# Substitutions in a nanobody against a Streptomyces DUF6197 protein

The target is a DUF6197 family protein from Streptomyces: MTTVSPEQTASILTASADYIETHGWHQGSLRNPNGAVCAMGAITTIAPPDANRQTSAAERVALAALARYLDLKPEPGDTSPIAMNPGLLVSAWNDDAEDADQVITAMRHTAKDLLGGAQ

The starting nanobody, numbered sequentially along the chain, is: QVQLAESGGGLVQAGGSLRLSCAASGRTGRLRIMGWFRQAPGKERDFVAGIRARIGITYYADSVKGRFTITRDNYKNTLYLQMDSLKPEDTAVYYCKGYLFERETRRLESVWGQGTLVTVSS

In silico complex, binder last:
């Protein structure tokens, strides 16, 4: 059971969208030399670090929420830990997106959806 | 439009080492997640190791942890599997796998290499 709240997750996604809007959007790698980021790169930058893990719990929950909002589908029949990873899904979607607005809007809408349940 | 080609298989004695390579060609720019699977005679294809490039996250099947190391050279578009302390149980055809995103279905799809045979003798 995760300890990361919907409010924290929404905050991370909103800040990540703002980060892309101000620093630029990138496809392919997490960040380019000019500081532009992909969706995952933004979330990795914003989410608080976890010294005991390569990817923080906050980052993992935010990636999962975004993947769920977008209805991204894992490969059927592949039960490996890599195939079921929301970060894989988000990274693949980012690299196929048409523009930054698609990514920014998805993050902001996911955040709004999460907060709607918090009242 | 991505092709994967494995190499480096062969016959090796138990306790030995082998390094497999998987060269990716074609539209490789979206190939961020790759892995190795293996198929022993009469068995299903099993997960061995996976890597999410750029963030450095690696995944290993319990049976190979501490003995196998997955790496990727992004400049060469090549995935590697370093196999140390090999056992006869590691005998299998080893397959490279890449994950690609299909926009229309919002689904991950895969591309497979043709396989390379590793035989570990007693």
């Amino acid at each position: 059971m995760t300890t990361v709240s919907p409010e924290q997750t929404a905050s991370i996604l909103t800040a990540s969208a703002d980060y892309i809007e101000t620093h630029g959007w990138h496809q392919g790698s997490l960040r380019n030399p000019n500081g532009a980021v992909c969706a995952m790169g933004a979330i990795t930058t914003i989410a608080p670090p976890d010294a005991n893990r390569q990817t923080s719990a906050a980052e993992r929950v935010a990636l999962a929420a975004l993947a769920r909002y977008l209805d991204l589908k894992p490969e059927p029949g592949d039960t490996s830990p890599i195939a079921m990873n929301p970060g894989l899904l988000v990274s693949a979607w980012n690299d196929d997106a048409e523009d930054a607005d698609q990514v920014i809007t998805a993050m902001r809408h996911t955040a709004k959806d999460l907060l709607g349940g918090a009242q | 439009q991505v092709q994967l080609a494995e190499s480096g298989g062969g016959l090796v004695q138990a306790g030995g080492s082998l390094r497999l390579s998987c060269a990716a060609s074609g539209r490789t720019g979206r190939l961020r997640i790759m892995g190795w699977f293996r198929q022993a005679p009469g068995k299903e294809r099993d997960f061995v190791a996976g890597i999410r490039a750029r963030i450095g996250i690696t995944y290993y099947a319990d049976s190979v942890k501490g003995r196998f190391t997955i790496t990727r050279d992004n400049y060469k578009n090549t995935l590697y599997l370093q196999m140390d302390s090999l056992k006869p149980e590691d005998t299998a055809v080893y397959y490279c796998k890449g994950y690609l995103f299909e926009r229309e279905t919002r689904r991950l799809e895969s591309v497979w290499g043709q396989g390379t045979l590793v035989t570990v003798s007693s």

Nothing here has been measured at the bench; the structures and outcomes are all computed predictions.

## 1. Arg106Leu/Ser110Thr

Carrying Arg106Leu/Ser110Thr, the modelled complex appears far less stable than the starting design, our initial reference. In the binder's CDR3, Arg106 hydrogen-bonds to the backbone of target Leu70, rests against Leu72 and pairs main chains with Lys73, while binder Ser110 hydrogen-bonds to target Glu75. Leucine's side chain cannot donate a hydrogen bond, which may matter, but the mutant has no reliable placement and the two substitutions cannot be separated.

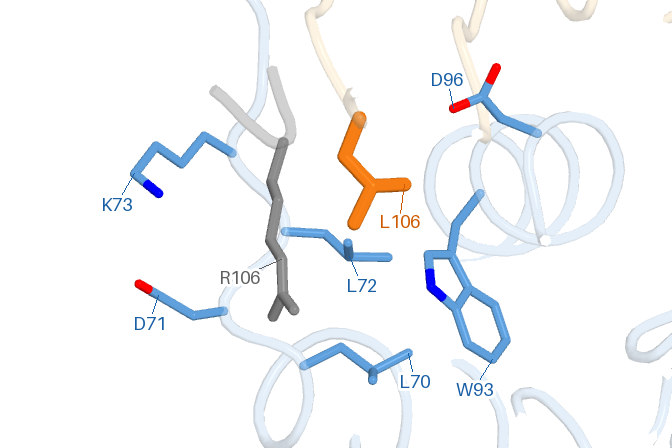
Arg106Leu, superposed on the reference pose, with the old side chain gray, the new one orange and target Leu70, Asp71, Leu72, Lys73, Trp93 and Asp96 blue. The close-ups each come from a single predicted structure, whose polar contacts are dashed; the discussion ignores those that don't recur across predictions.

## 2. Arg52Leu/Arg103Tyr

The predicted outcome of Arg52Leu/Arg103Tyr is weaker binding. Arg52 in CDR2 only grazes the target, whereas Arg103 in CDR3 forms salt bridges with target Asp96 and Glu98. Removing the positive charge beside those acids is a plausible cost, though either substitution could be responsible and the new contacts are uncertain.

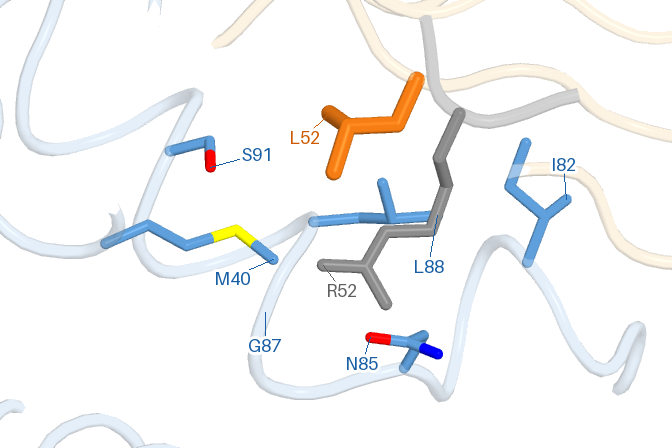
Arg52Leu beside target Met40, Ile82, Asn85, Gly87, Leu88 and Ser91.

## 3. Arg107Lys

Given Arg107Lys, the nanobody is expected to bind less well. This CDR3 arginine lies against target Lys73 and Pro76 without forming a salt bridge. Lysine keeps the charge, so charge alone seems insufficient here; the mutant's pose is too uncertain to say more.

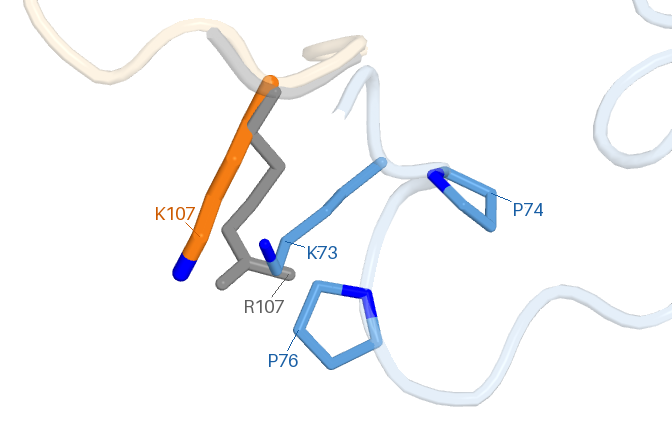
Arg107Lys with target Lys73, Pro74 and Pro76.

## 4. Arg106Ser

Set against the reference, Arg106Ser ranks lower for predicted binding. This time binder position 106 changes alone. No dependable pose emerges, but serine is probably too short to reproduce arginine's hydrogen bond to the target Leu70 backbone or its packing along Leu72.

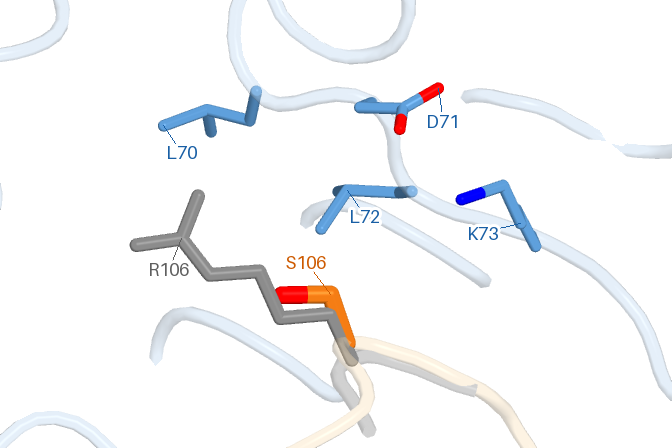
Arg106Ser with target Leu70, Asp71, Leu72 and Lys73.

## 5. Arg103Lys

With Arg103Lys, affinity is predicted to stay about where it is. Lysine gives up arginine's salt bridge and hydrogen bond to target Asp96, but still leans on that residue and pairs with Glu98. A positive charge that reaches Glu98 seems to be enough. The starting design remains the reference.

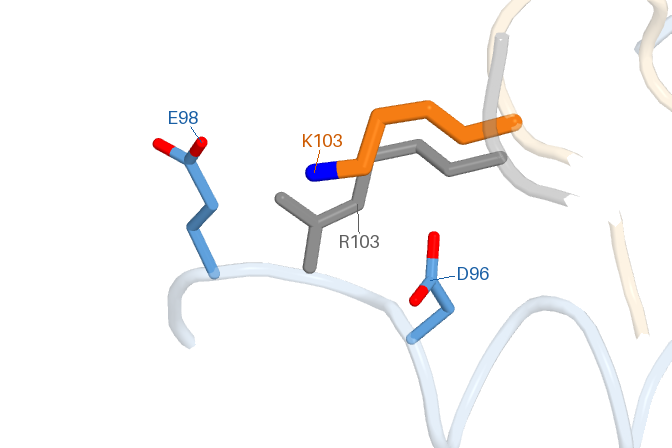
Arg103Lys with target Asp96 and Glu98.

## 6. Arg107Met

Carrying Arg107Met, the modelled complex appears about as stable as the reference, and the substitution is set aside. Methionine covers target Lys73 and Pro76 as arginine does. Since a neutral residue serves where lysine does not, I read this as a packing site, more sensitive to shape than to charge.

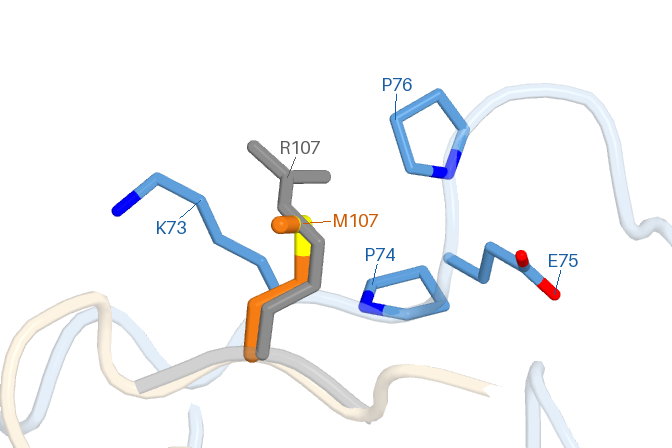
Arg107Met with target Lys73, Pro74, Glu75 and Pro76.

## 7. Arg103Lys/Thr105Leu

The outcome of Arg103Lys/Thr105Leu is a large gain in predicted binding, and this mutant becomes the reference. Binder Lys103 keeps the salt bridge to target Glu98 and lets go of Asp96, which now pairs with CDR1 Arg32 in place of target Asp95. Where binder Thr105 merely brushes target Lys73, Leu105 hydrogen-bonds to it through its own backbone. Binder Leu108 also picks up target Pro74, although Arg106 slips off target Leu72.

Arg103Lys alone changes little, so the gain probably comes from Leu105, by itself or together with the lysine. Its new bond uses the main chain, which suggests a better-seated CDR3 loop.

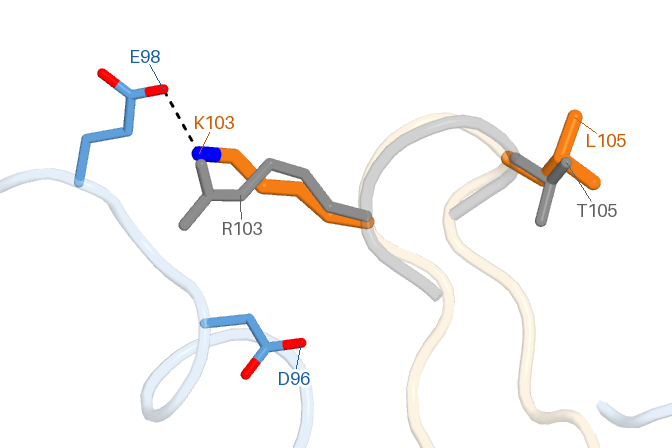
The Arg103Lys/Thr105Leu mutant with target Asp96 and Glu98.

## 8. Ile55Gly/Phe101Gln

If the nanobody is given Ile55Gly/Phe101Gln, it is expected to bind far worse. In the reference, CDR2 Ile55 covers target Ser29 and Leu30, and CDR3 Phe101 nestles among target Leu72, Ala92, Trp93 and Asp96. The mutant cannot be placed with confidence. Deleting one nonpolar side chain and making the other polar probably sacrifices hydrophobic burial, though I cannot apportion the loss.

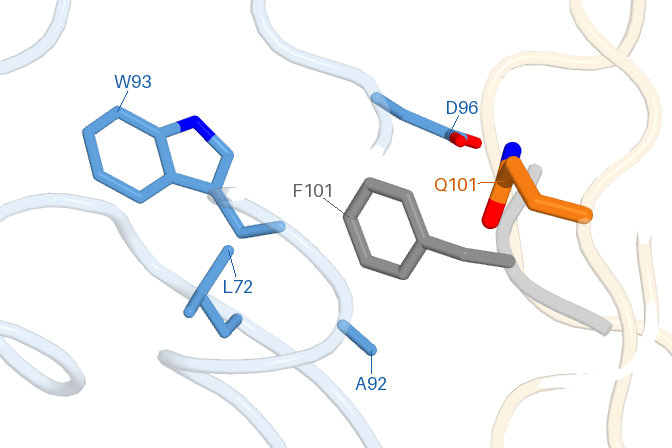
Phe101Gln, superposed on the reference pose, with target Leu72, Ala92, Trp93 and Asp96.

## 9. Ile33Val

Compared with the reference, Ile33Val ranks lower for predicted binding. Either side chain at this CDR1 position touches target Ile82 and Leu88, but with valine, binder Tyr59 loses its contact with Leu88. Being one carbon smaller may loosen the packing around this hydrophobic patch.

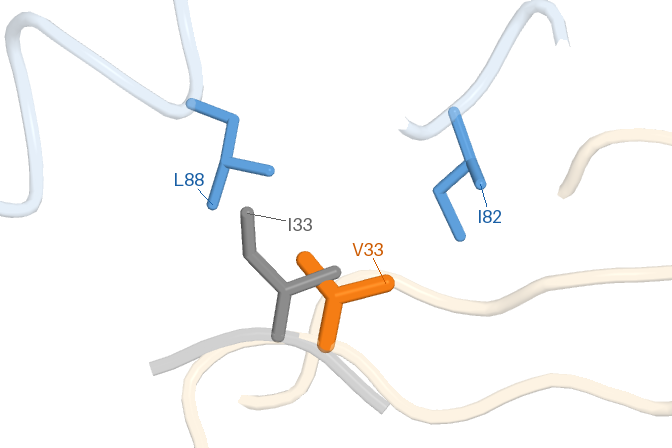
Ile33Val with target Ile82 and Leu88.

## 10. Met34Phe

With Met34Phe, affinity is predicted to rise, making this the new reference. Neither residue at this CDR1 position does more than skim target Ile82, so direct contact does not explain the gain. Elsewhere, binder Arg52 gains a hydrogen bond to the target Gly28 backbone, and binder Arg32 moves from target Ala92 and Asp96 back to Asp95. The ring may act indirectly, by adjusting the neighbouring loops.

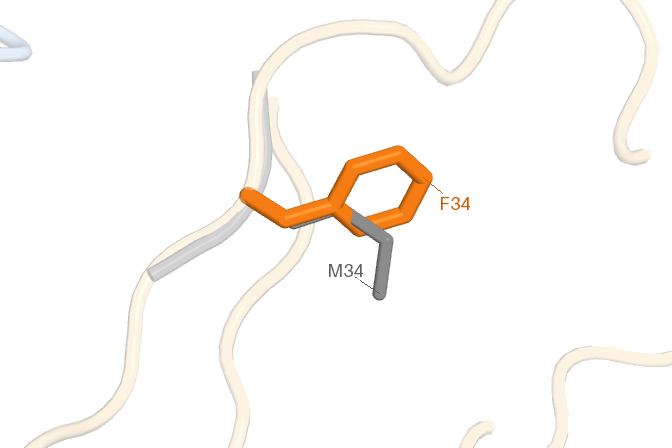
Met34Phe, with no target residue near enough to draw.

## 11. Phe34Gln/Arg52Gly/Glu102Asn/Arg107Met

Carrying Phe34Gln/Arg52Gly/Glu102Asn/Arg107Met, the modelled complex appears more stable, and all four substitutions pass into the reference. Binder Met107 adds target Glu75 to the existing contacts with Lys73 and Pro76. Binder position 34 stays peripheral, and position 102 makes no lasting contact before or after. Gly52 surrenders arginine's hydrogen bonds to target Gly28 and Ser91 and its salt bridge to Asp95.

Meanwhile, binder Ile55 reaches target Ser91, Arg32 returns to target Ala92 and Asp96, and Lys97 loses its salt bridge to target Glu75. Removing the bulky Arg52 may let CDR2 settle closer, but no single substitution can be credited.

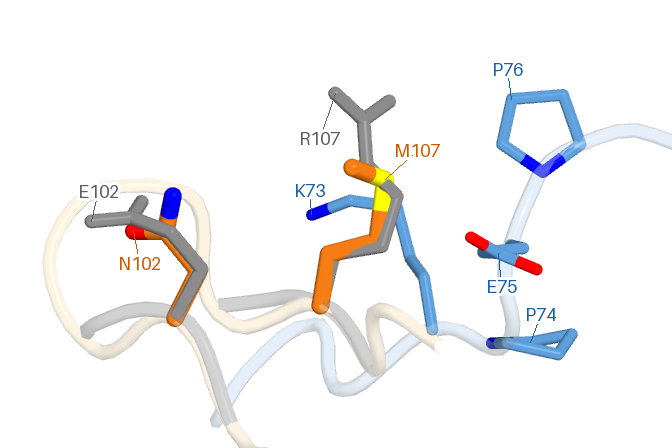
Arg107Met and Glu102Asn with target Lys73, Pro74, Glu75 and Pro76.

## 12. Arg32Lys/Arg54Tyr/Ile57Leu/Glu109Asp

The predicted outcome of Arg32Lys/Arg54Tyr/Ile57Leu/Glu109Asp is a large loss of binding. In CDR2, Tyr54 extends well beyond arginine's contact with target Gly28 and hydrogen-bonds to Asp95. However, binder Lys32 lacks the salt bridge to target Asp96, Leu57 hardly reaches target Met40, and Ile55 comes away from target Ser29 and Ser91. CDR3 position 109 has little contact either way. The tyrosine's broader footprint apparently fails to offset these losses, and could even cause some of them.

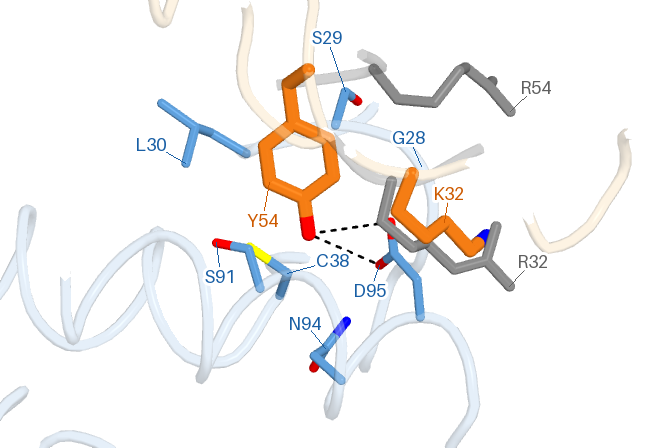
Arg54Tyr and Arg32Lys with target Gly28, Ser29, Leu30, Cys38, Ser91, Asn94 and Asp95.

## 13. Glu104Arg

Given Glu104Arg, the nanobody is expected to bind much as before, so the reference stands. Neither residue at this CDR3 position holds a steady contact with the target, which probably explains why even a charge reversal is tolerated.

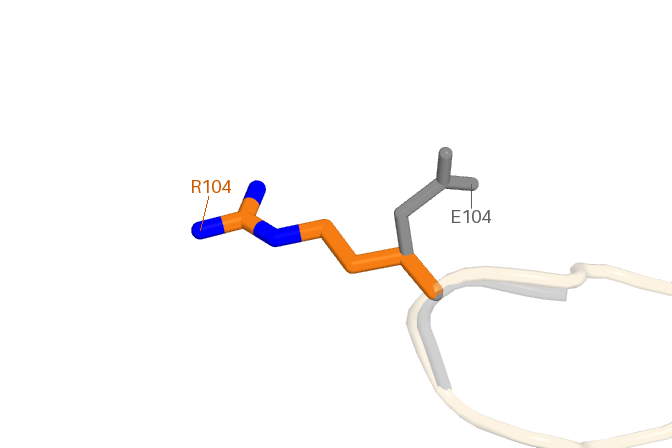
Glu104Arg, with no target residue within drawing range.

## 14. Gly50Tyr/Arg106Val

Benchmarked against the reference, Gly50Tyr/Arg106Val ranks far lower for predicted binding. Where CDR2 Gly50 scarcely meets the target, tyrosine presses on target Pro81, Ile82, Asn85 and Leu88 and hydrogen-bonds to Asn85. It seems to displace its neighbours: binder Phe47 and Tyr59 lose target Ile82, and Tyr59 loses its own bond to Asn85. Binder Val106 touches target Leu72 but lacks the hydrogen bonds to Leu70 and Lys73. Either substitution could be costly.

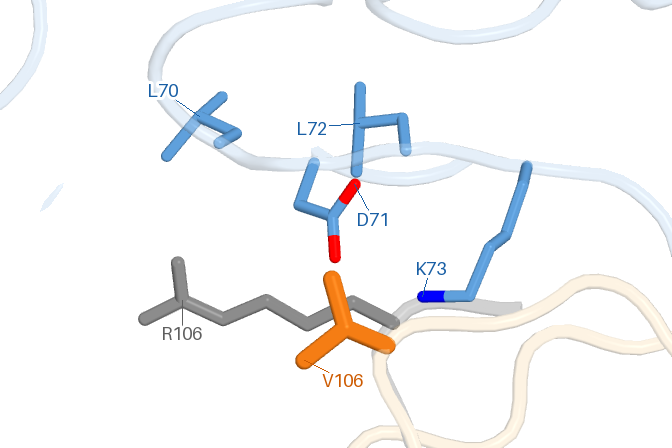
Arg106Val with target Leu70, Asp71, Leu72 and Lys73.

## 15. Ile33Ser/Gly50Asn

With Ile33Ser/Gly50Asn, affinity is predicted to fall sharply. Serine loses nearly all of isoleucine's contact with target Ile82 and Leu88, while binder Asn50 moves against Ile82. Binder Tyr59 also loses target Leu88, and Tyr99 its hydrogen bond to target Ser80. Two polar side chains are probably poor partners for this nonpolar surface.

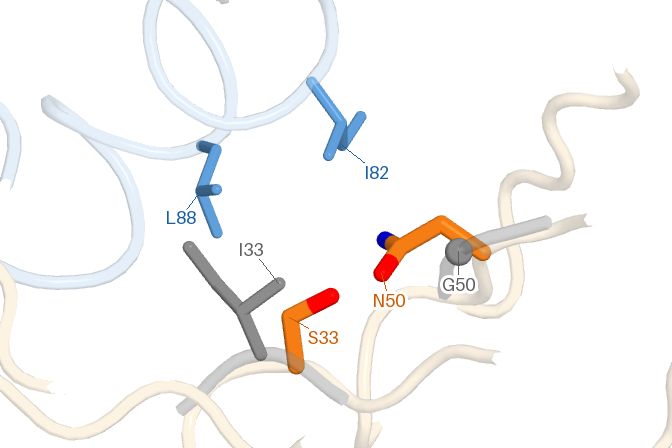
Ile33Ser/Gly50Asn with target Ile82 and Leu88.

## 16. Ile33Val/Ala53Val

Carrying Ile33Val/Ala53Val, the modelled complex appears about as stable as the reference, which is retained. Binder Val33 keeps contact with target Ile82 and Leu88, and CDR2 position 53 stays off the interface. Binder Arg54 gains a salt bridge to target Asp95, while Leu108 loses target Pro74 and Ala83. The new bridge may offset the cost seen for Ile33Val alone, but the reference has changed too, so Val53 need not be the cause.

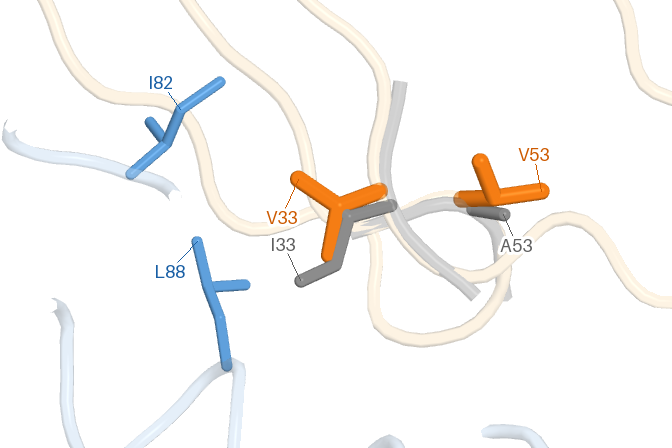
Ile33Val/Ala53Val with target Ile82 and Leu88.

## 17. Leu105Gly

The predicted outcome of Leu105Gly is weaker binding. The backbone hydrogen bond to target Lys73 disappears, leaving only glancing contacts with Leu72 and Trp93. Binder Phe101 also loses target Asp96, and Ile55 loses target Ser29 and Ser91. Leucine may support a loop conformation that neither flexible glycine nor β-branched threonine holds as well.

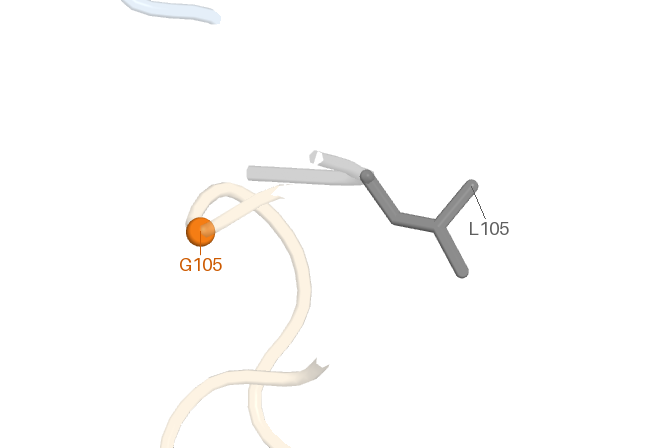
Leu105Gly, with the reference binder superposed on the mutant's pose and no target residue close enough to draw.

## What this target wants from a binder

The best design overall is mutant 11, predicted to bind far better than the start and with a confidently modelled interface. It carries Met34Gln/Arg52Gly/Glu102Asn/Arg103Lys/Thr105Leu/Arg107Met.

Its sequence is: QVQLAESGGGLVQAGGSLRLSCAASGRTGRLRIQGWFRQAPGKERDFVAGIGARIGITYYADSVKGRFTITRDNYKNTLYLQMDSLKPEDTAVYYCKGYLFNKELRMLESVWGQGTLVTVSS

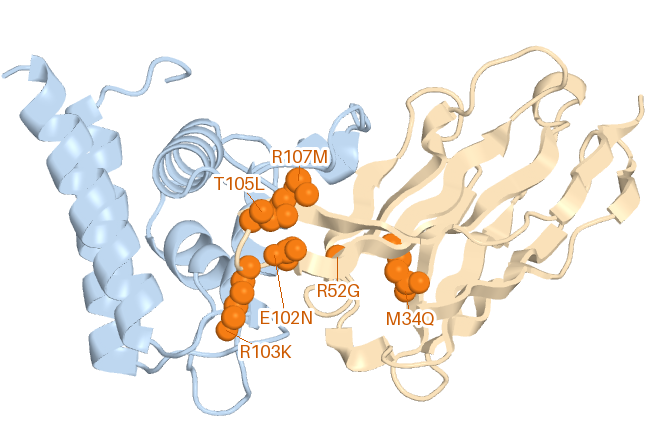
The final complex, with the target pale blue, the binder pale orange and side chains that differ from the start as orange spheres.

The predictions favor nonpolar cover for two target patches. The one around Ile82 and Leu88 takes binder Ile33 and the aromatic Phe37, Phe47, Tyr59 and Tyr99, with Gly50 apparently leaving them room. The one formed by Leu72, Ala92 and Trp93 takes binder Phe101. Binder Ile55 adds packing on target Ser29, Leu30 and Ser91.

They also favor a CDR3 that hydrogen-bonds along the target from Leu70 to Glu75, with leucine at 105, arginine at 106, methionine or arginine at 107, and Leu108 and Ser110 retained. The target's acids are met by positive charges: binder Arg32 at Asp96, Lys97 at Asp78, and lysine or arginine at 103 for Glu98.

The models argue against shortening binder Arg106, placing glycine at 105 or putting lysine at 107. Less directly, since the evidence comes from combined substitutions, they disfavor polar residues at 33 and 101, larger ones at 50 and glycine at 55. Extra contacts at one position seem worth little when the neighbours lose theirs.